# Redesigning a nanobody against the protease Prp

The target is the ribosomal processing cysteine protease Prp from an Oscillospiraceae bacterium.

Target sequence: MITAVFYKKGSDFSGFRVSGHAGYDDHGFDIVCASVSSAVELTADLITDSFKFKAETEVADNAVTLKIAEISEENQKTASKIIEGLKVHLDFLGKSFERTIKTKISEV

Starting nanobody, numbered sequentially along its chain: QVQLQESGGGLVQAGGSLRLSCAASGSPTFSLKYGWYRQAPGKQREFVAISGIFYDSVAGSVKGRFTISRDNAKNTVYLQMNSLEPEDTAVYYCNVRRLGLPYWGQGTQVTVSA

Predicted structure:
Amino acid sequence: MITAVFYKKGSDFSGFRVSGHAGYDDHGFDIVCASVSSAVELTADLITDSFKFKAETEVADNAVTLKIAEISEENQKTASKIIEGLKVHLDFLGKSFERTIKTKISEV
Amino acid sequence: QVQLQESGGGLVQAGGSLRLSCAASGSPTFSLKYGWYRQAPGKQREFVAISGIFYDSVAGSVKGRFTISRDNAKNTVYLQMNSLEPEDTAVYYCNVRRLGLPYWGQGTQVTVSA
């Protein structure tokens, strides 16, 4: 089971933590794990490289955390929409591959 | 700019093993996806292996012989190469991709003698 926790501050998404393993295929060909990796990598790259927003990123075994740091209110709204896009994407992916992905929101 | 430093190449007899390392540094200092590629003389650079956060994969031609791994604390990716064959002779390149831009190391030579 992959668990994706989305941090929300007021009406804005401020970060996420994605961790675990899908358990769809354990031979290094798990298409759910590959799909989640790709989506998370794109989202992180958009935030840190494309938009160059300040963010803390931590990478551990089967886990990644990204938290938006101090940025302008306008940029916080943009980052929130990017992170929301990841959440919507993972919600739909989990419908396609039942019991592989769980998303939740954590108020911060 | 990400900077990559490969090491561990060398000369080995067929059937032997080598372990390649690639350390990432610079700003930003982390990467979510590492790759290994190789280029034999007179040929185009080809995919060998990839390591993402939640998955790893190797090219079909090296499946069962090569294993990719990473140490996130050291920002380092490894390529364990077993049962080496002369056709594995190439310059091996480490790679990271940041949206729209690939970053490459200088390469490390692997030579497999019969």

All structures and outcomes here come from computational prediction, not from experiment.

## 1. K33T

The binder's K33, in CDR1, forms a salt bridge with target E41. What happens when a small, neutral threonine takes its place?

The mutation is predicted to be harmless, and the starting design remains the running best. T33 hydrogen-bonds to E41, which probably makes up for the lost charge pair.

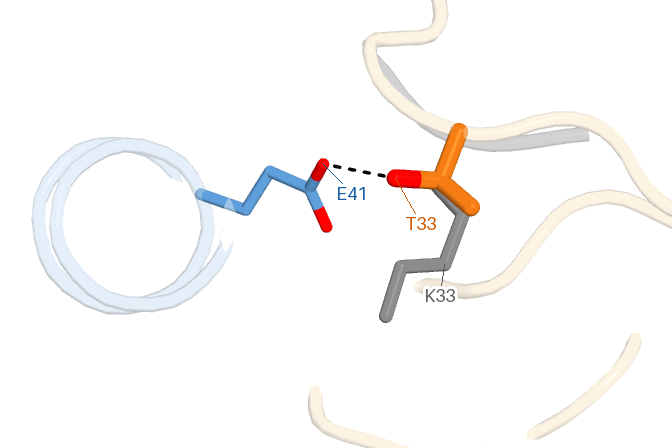
K33T beside target E41, with the old side chain gray, the new one orange and target residues blue. Only one of the repeated predictions is pictured each time, with dashes for its possible hydrogen bonds; the description keeps to bonds found in a majority of the models.

## 2. F30Y/G52L/L101R

Binder F30 rests against target T57, while G52 in CDR2 and L101 in CDR3 have no lasting partners. How does F30Y/G52L/L101R fare?

The calculation favors it, and it becomes the running best. Y30 hydrogen-bonds to target T48 and touches T57 and V59, L52 meets target S37, and R101 replaces binder R98 in a salt bridge with target D49. The added hydroxyl, bulk and charge could each contribute.

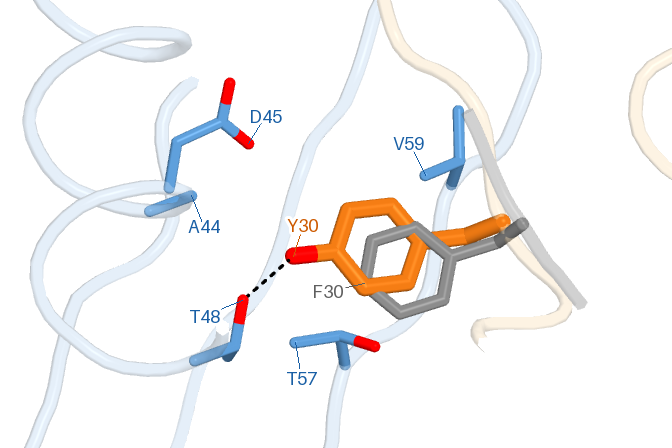
F30Y with target A44, D45, T48, T57 and V59.

## 3. S31I

Binder S31 only grazes target V59. Does a branched, hydrophobic isoleucine change anything?

The predicted effect is positive, so S31I is carried forward. I31 itself still hardly reaches V59, but binder Y30 gains a hydrogen bond to target D45, and R98 recovers its salt bridge with target D49. Isoleucine may act indirectly, by settling CDR1.

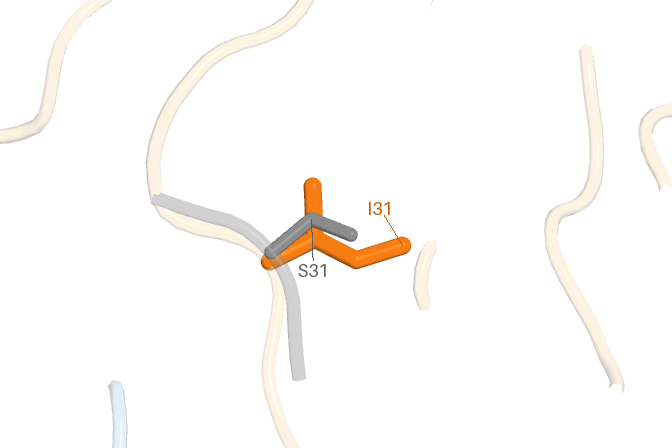
S31I, with no target residue near enough to draw.

## 4. R98L

Binder R98 forms salt bridges with target D45 and D49 and a hydrogen bond with T48. Can leucine serve here?

R98L is strongly disfavored by the calculation and is dropped. L98 finds no stable partner, and binder Y30 loses its hydrogen bonds to D45 and T48. This acidic stretch of helix seems to need arginine's reach and positive charge.

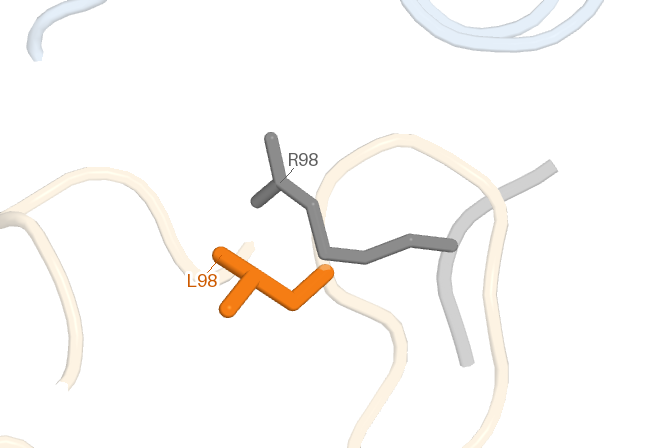
R98L, with the old binder laid onto the new pose and no target residue near enough to draw.

## 5. I53V

Binder I53 lies against target V64. What does trimming it by one carbon, to valine, do?

The predicted effect is neutral, and the running best stays. V53 keeps V64 and adds target N62, while binder F54 picks up target A63. Either branched side chain apparently fits.

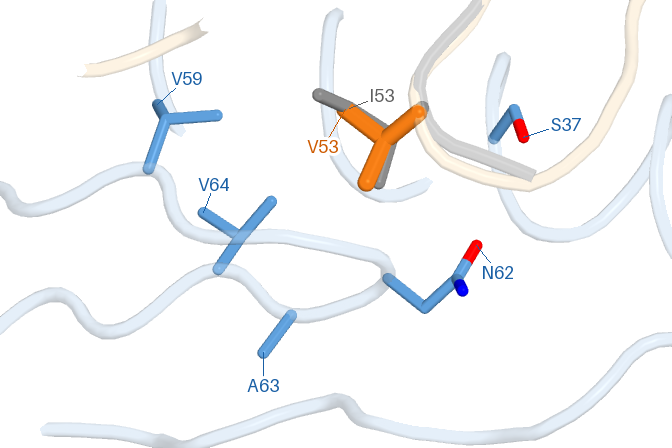
I53V with target S37, V59, N62, A63 and V64.

## 6. R98I

Binder R98 engages target D45, T48 and D49. How does isoleucine, which branches closer to the backbone than leucine, do in its place?

It is predicted to be very harmful, and arginine stays. I98 makes no lasting contact. This time the neighboring contacts survive, which suggests that losing arginine's own interactions is enough to explain the cost.

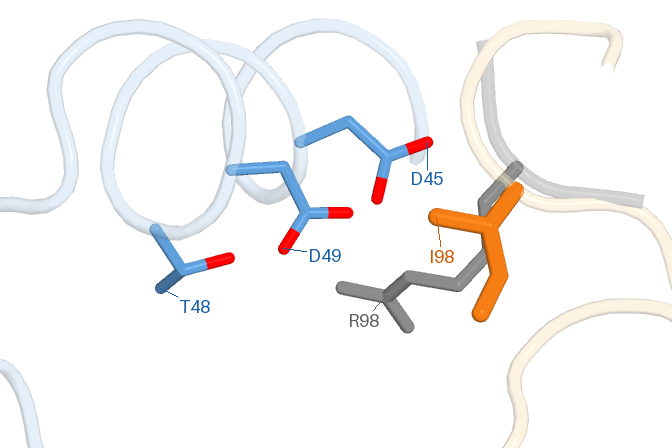
R98I with target D45, T48 and D49.

## 7. L52Q/F54S/L99H

Binder L52 touches target S37, and L99 touches target D45. Binder F54 nestles among target V18, S19, C33, V36, S37 and N62. What if all three turn polar?

The predicted effect is strongly negative, and the mutant is discarded. The model cannot place it on the target with confidence, so its contacts cannot be read. Removing the well-surrounded F54 ring is a plausible cause, but that mutation is not tested alone.

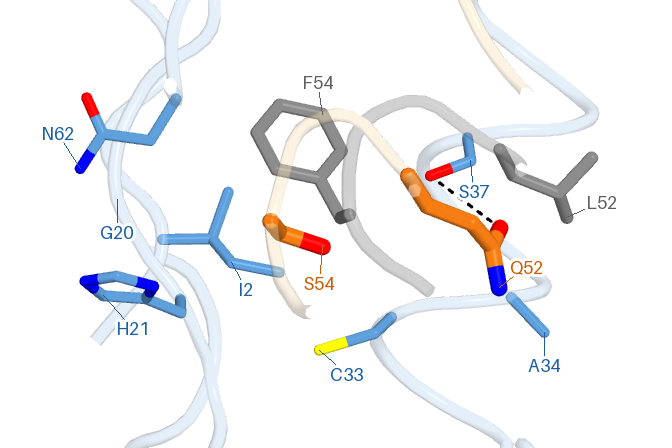
F54S and L52Q with target I2, G20, H21, C33, A34, S37 and N62.

## 8. T29I/I53V/R98F

Binder T29 has no regular partner, I53 meets target V64, and R98 holds target D45, T48 and D49. What comes of isoleucine, valine and phenylalanine at these positions?

The calculation strongly disfavors the combination, which is not kept. V53 touches target N62 and V64, but neither I29 nor F98 engages the target. Given the earlier mutants at 98, the missing arginine is the likeliest reason, though T29I may add to it.

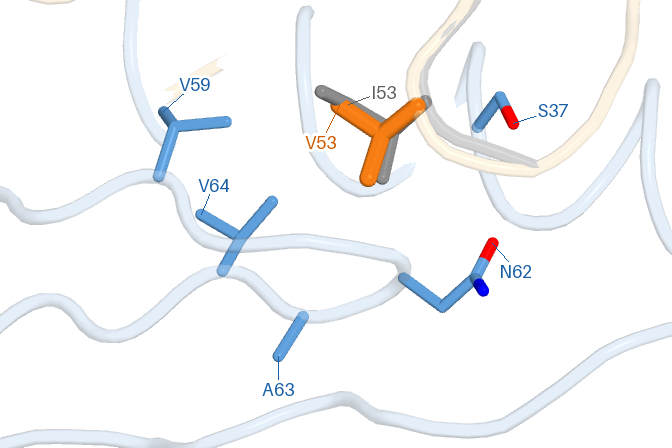
I53V with target S37, V59, N62, A63 and V64.

## 9. L99I

Binder L99 leans on target D45. Does its isomer isoleucine behave differently?

L99I is predicted to be harmless, leaving the running best unchanged. I99 touches the same aspartate, so the exact branching seems unimportant here.

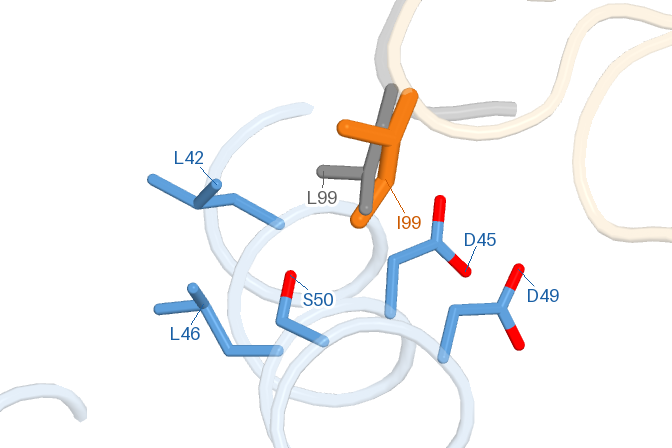
L99I with target L42, D45, L46, D49 and S50.

## 10. I53V/Y55V/L99S

Binder I53 contacts target V64, Y55 covers target D30, C33 and A34, and L99 contacts target D45. What happens when all three shrink?

The calculation shows no real preference, and the running best stands. V53 and V55 retain those partners, and S99 hydrogen-bonds to target D49 and, through the backbone, to D45. Large side chains look dispensable here, although gains and losses could be cancelling.

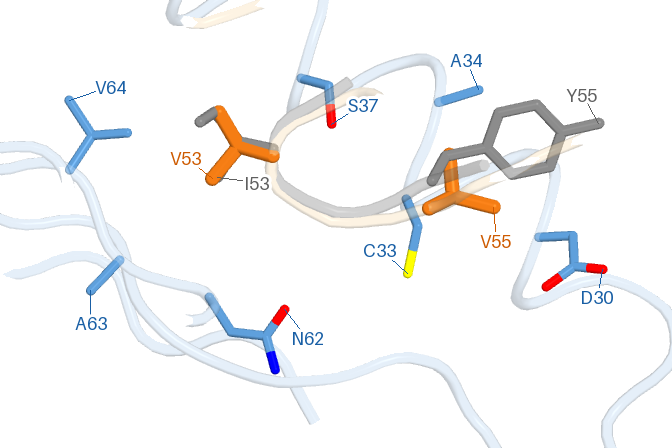
I53V and Y55V with target D30, C33, A34, S37, N62, A63 and V64.

## 11. I31V

Binder I31 just brushes target V59. How does valine compare?

The predicted effect is neutral, and I31 is retained. V31 makes the same glancing contact. Both residues branch at the beta carbon, so they may support the loop in a similar way.

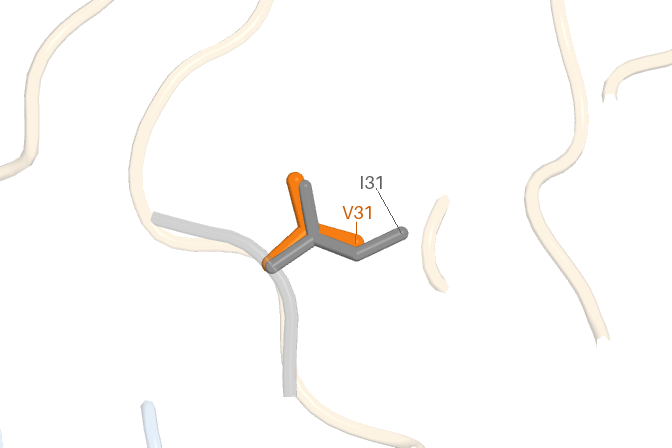
I31V, with no target residue within drawing distance.

## 12. I53V/L99G/G100F

Binder I53 sits by target V64 and L99 by target D45, while G100 makes no consistent contact. What if I53V accompanies a shift of CDR3's bulk from position 99 to 100?

This mutant is predicted to be helpful and becomes the running best. F100 lies against target L42, D45 and L46, G99 makes a backbone hydrogen bond to target D49, and V53 adds target N62. Binder R98 keeps D49 but lets go of target D45 and T48.

Since I53V alone was neutral, the CDR3 pair probably supplies the gain. The ring covers hydrophobic leucines, and glycine may give the loop freedom to place it.

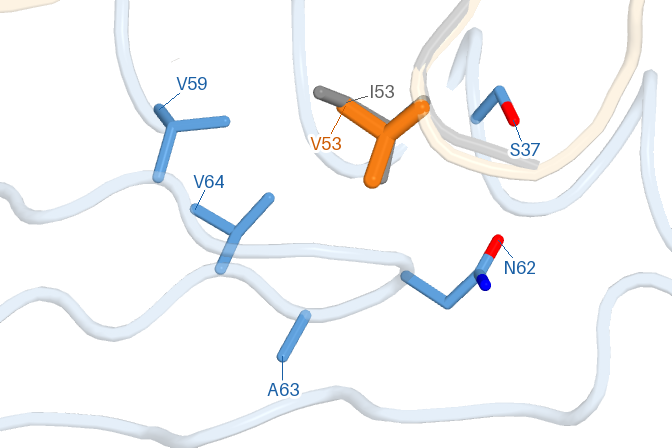
I53V with target S37, V59, N62, A63 and V64.

## 13. Y30Q/R97L/R98H

Binder Y30 now hydrogen-bonds to target D45 and the A44 backbone and rests on A44, T48 and T57. Binder R97 skims target E41, and R98 pairs with target D49. Can glutamine, leucine and histidine take over?

The result is predicted to be very harmful, and none is kept. Q30 touches only target V59, while L97 and H98 are disengaged. Losing the tyrosine network and the salt bridge probably both matter, as histidine is shorter than arginine and mostly uncharged.

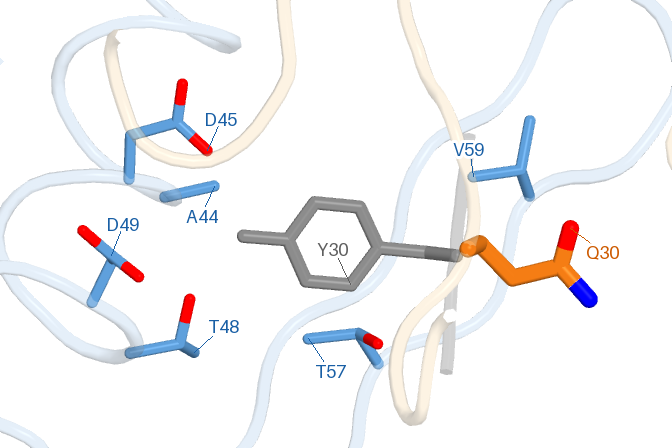
Y30Q with target A44, D45, T48, D49, T57 and V59.

## 14. T29I

In the running best, binder T29 lightly brushes target T57. What does isoleucine do by itself?

The calculation disfavors it, so threonine stays. I29 has no lasting contact, and binder Y30 trades its hydrogen bond with target D45 for one with T48. A shift in CDR1 is possible, but the contacts do not clearly explain the loss.

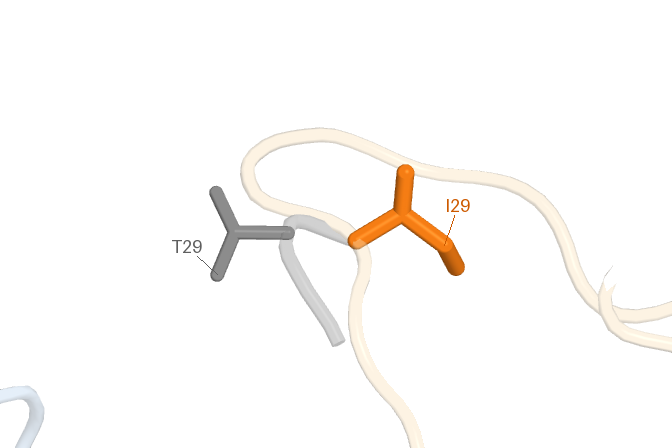
T29I, with no target residue close enough to show.

## 15. K33T

Binder K33 still touches target E41, now without a salt bridge. How does threonine fare in this setting?

Its predicted effect is positive, and K33T joins the running best. T33 hydrogen-bonds to E41, binder Y30 and G99 gain backbone-mediated hydrogen bonds with target D45, and L52 reaches target A34. The same mutation was neutral at first, perhaps because it then cost a salt bridge. A mutation's value can depend on the design around it.

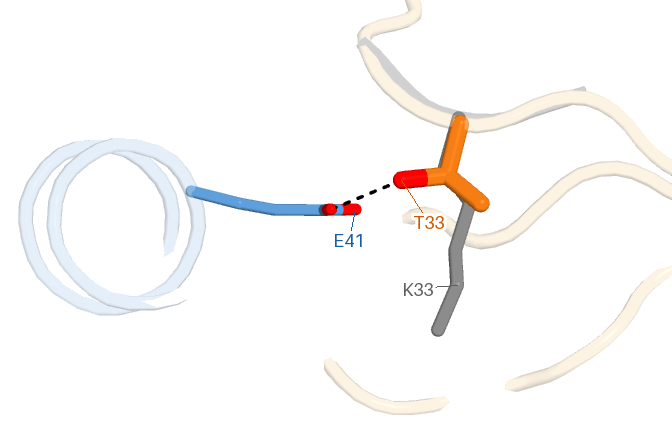
K33T beside target E41.

## 16. L32V/R97N/F100K

Binder L32 fits against target E41, V59 and V64, R97 grazes E41, and F100 covers target L42, D45 and L46. What follows from valine, asparagine and lysine?

The mutant is strongly disfavored by the calculation and set aside. V32 keeps only E41, N97 still grazes it, and K100 finds no partner despite the nearby acids. Lost hydrophobic contact at 32 and 100 is the likely cause, in unknown proportions.

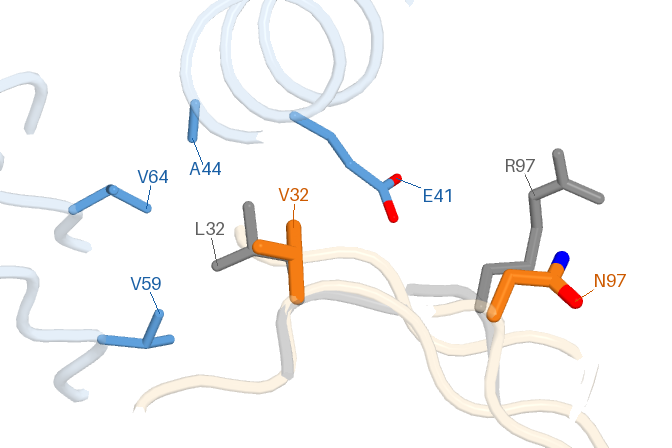
L32V and R97N with target E41, A44, V59 and V64.

## 17. L52G/V53L/F54Y

Binder L52 meets target A34 and S37, V53 meets target N62 and V64, and F54 occupies the site around target V18, C33 and V36. How does this reshaping of CDR2 turn out?

The predicted effect is strongly negative, and the running best holds. G52 scarcely reaches S37, and L53 lies against target S37, V40 and V64. Y54 hydrogen-bonds to the V18 backbone but loses target N62 and A63, while binder L32 loses target V59 and V64. The new bond apparently cannot repay the disturbed packing, though no single mutation can be blamed.

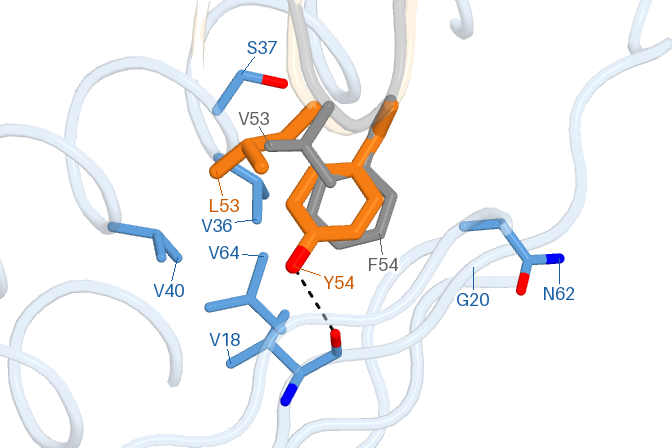
F54Y and V53L with target V18, G20, V36, S37, V40, N62 and V64.

## 18. I31A

Binder I31 still makes only glancing contact with target V59. Is alanine enough?

I31A is predicted to be harmful and is not adopted. A31 grazes V59 too, but binder Y30 leaves target A44 and the D45 backbone, gaining contacts with T48 and V59. With isoleucine and valine ahead of serine and alanine, a branched side chain may help position Y30.

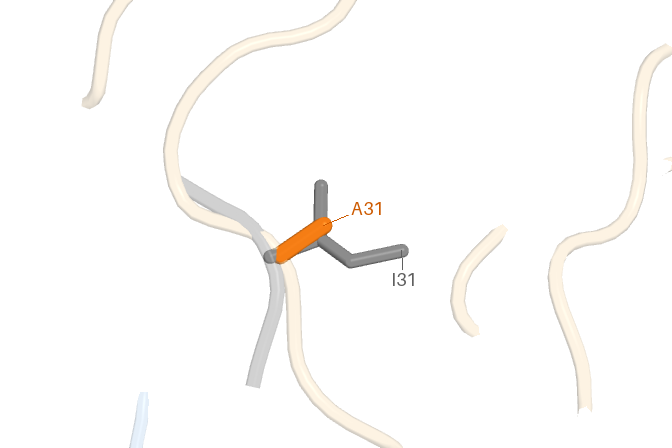
I31A, with no target residue near enough to draw.

## 19. L32Q

Binder L32 lies against target E41, V59 and V64. Can glutamine, similar in size but polar, stand in?

The calculation strongly disfavors it, and leucine remains. Q32 makes no stable contact, and CDR1 rearranges, with binder Y30 losing target A44 as T29 and I31 engage target T57. An amide probably suits the target's valines poorly.

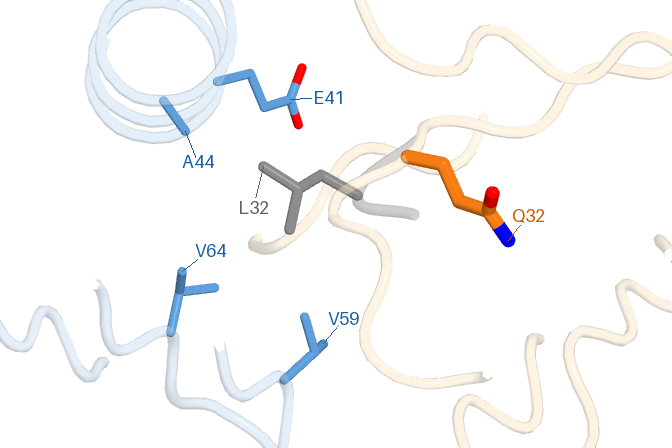
L32Q with target E41, A44, V59 and V64.

## What this target wants from a binder

The best design overall is mutant 15, which carries F30Y/S31I/K33T/G52L/I53V/L99G/G100F/L101R. The calculation strongly favors it over the start and models its interface confidently.

Final sequence: QVQLQESGGGLVQAGGSLRLSCAASGSPTYILTYGWYRQAPGKQREFVAISLVFYDSVAGSVKGRFTISRDNAKNTVYLQMNSLEPEDTAVYYCNVRRGFRPYWGQGTQVTVSA

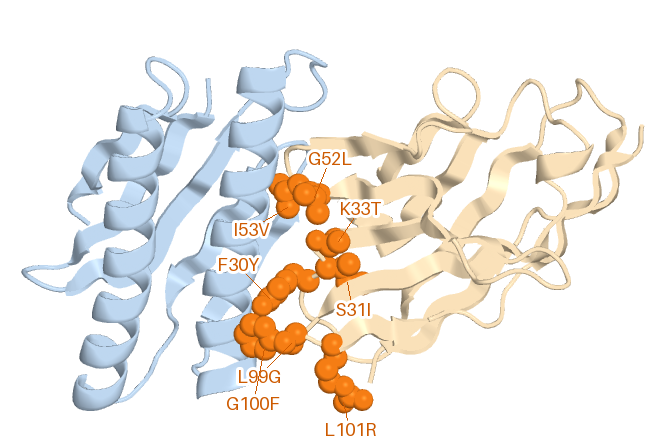
The final complex, with the target pale blue, the binder pale orange and side chains that differ from the start as orange spheres.

In CDR1, the predictions favor tyrosine at 30 for hydrogen bonds around target A44 and D45, and leucine at 32 against target V59 and V64. They also prefer a beta-branched hydrophobic residue at 31 and, in the later design, threonine at 33 facing target E41.

In CDR2, they favor phenylalanine at 54 among target V18, C33 and V36, with leucine at 52 beside target S37, although neither position is tested alone. Position 53 accepts isoleucine or valine, and 55 appears tolerant of valine.

In CDR3, they favor arginine at 98 opposite target D49, and glycine at 99 paired with phenylalanine at 100 over target L42 and L46.

The predictions argue against hydrophobic replacements for binder R98, glutamine at 32, alanine at 31 and isoleucine at 29. They also disfavor the combinations that remove the aromatic ring at 30, 54 or 100.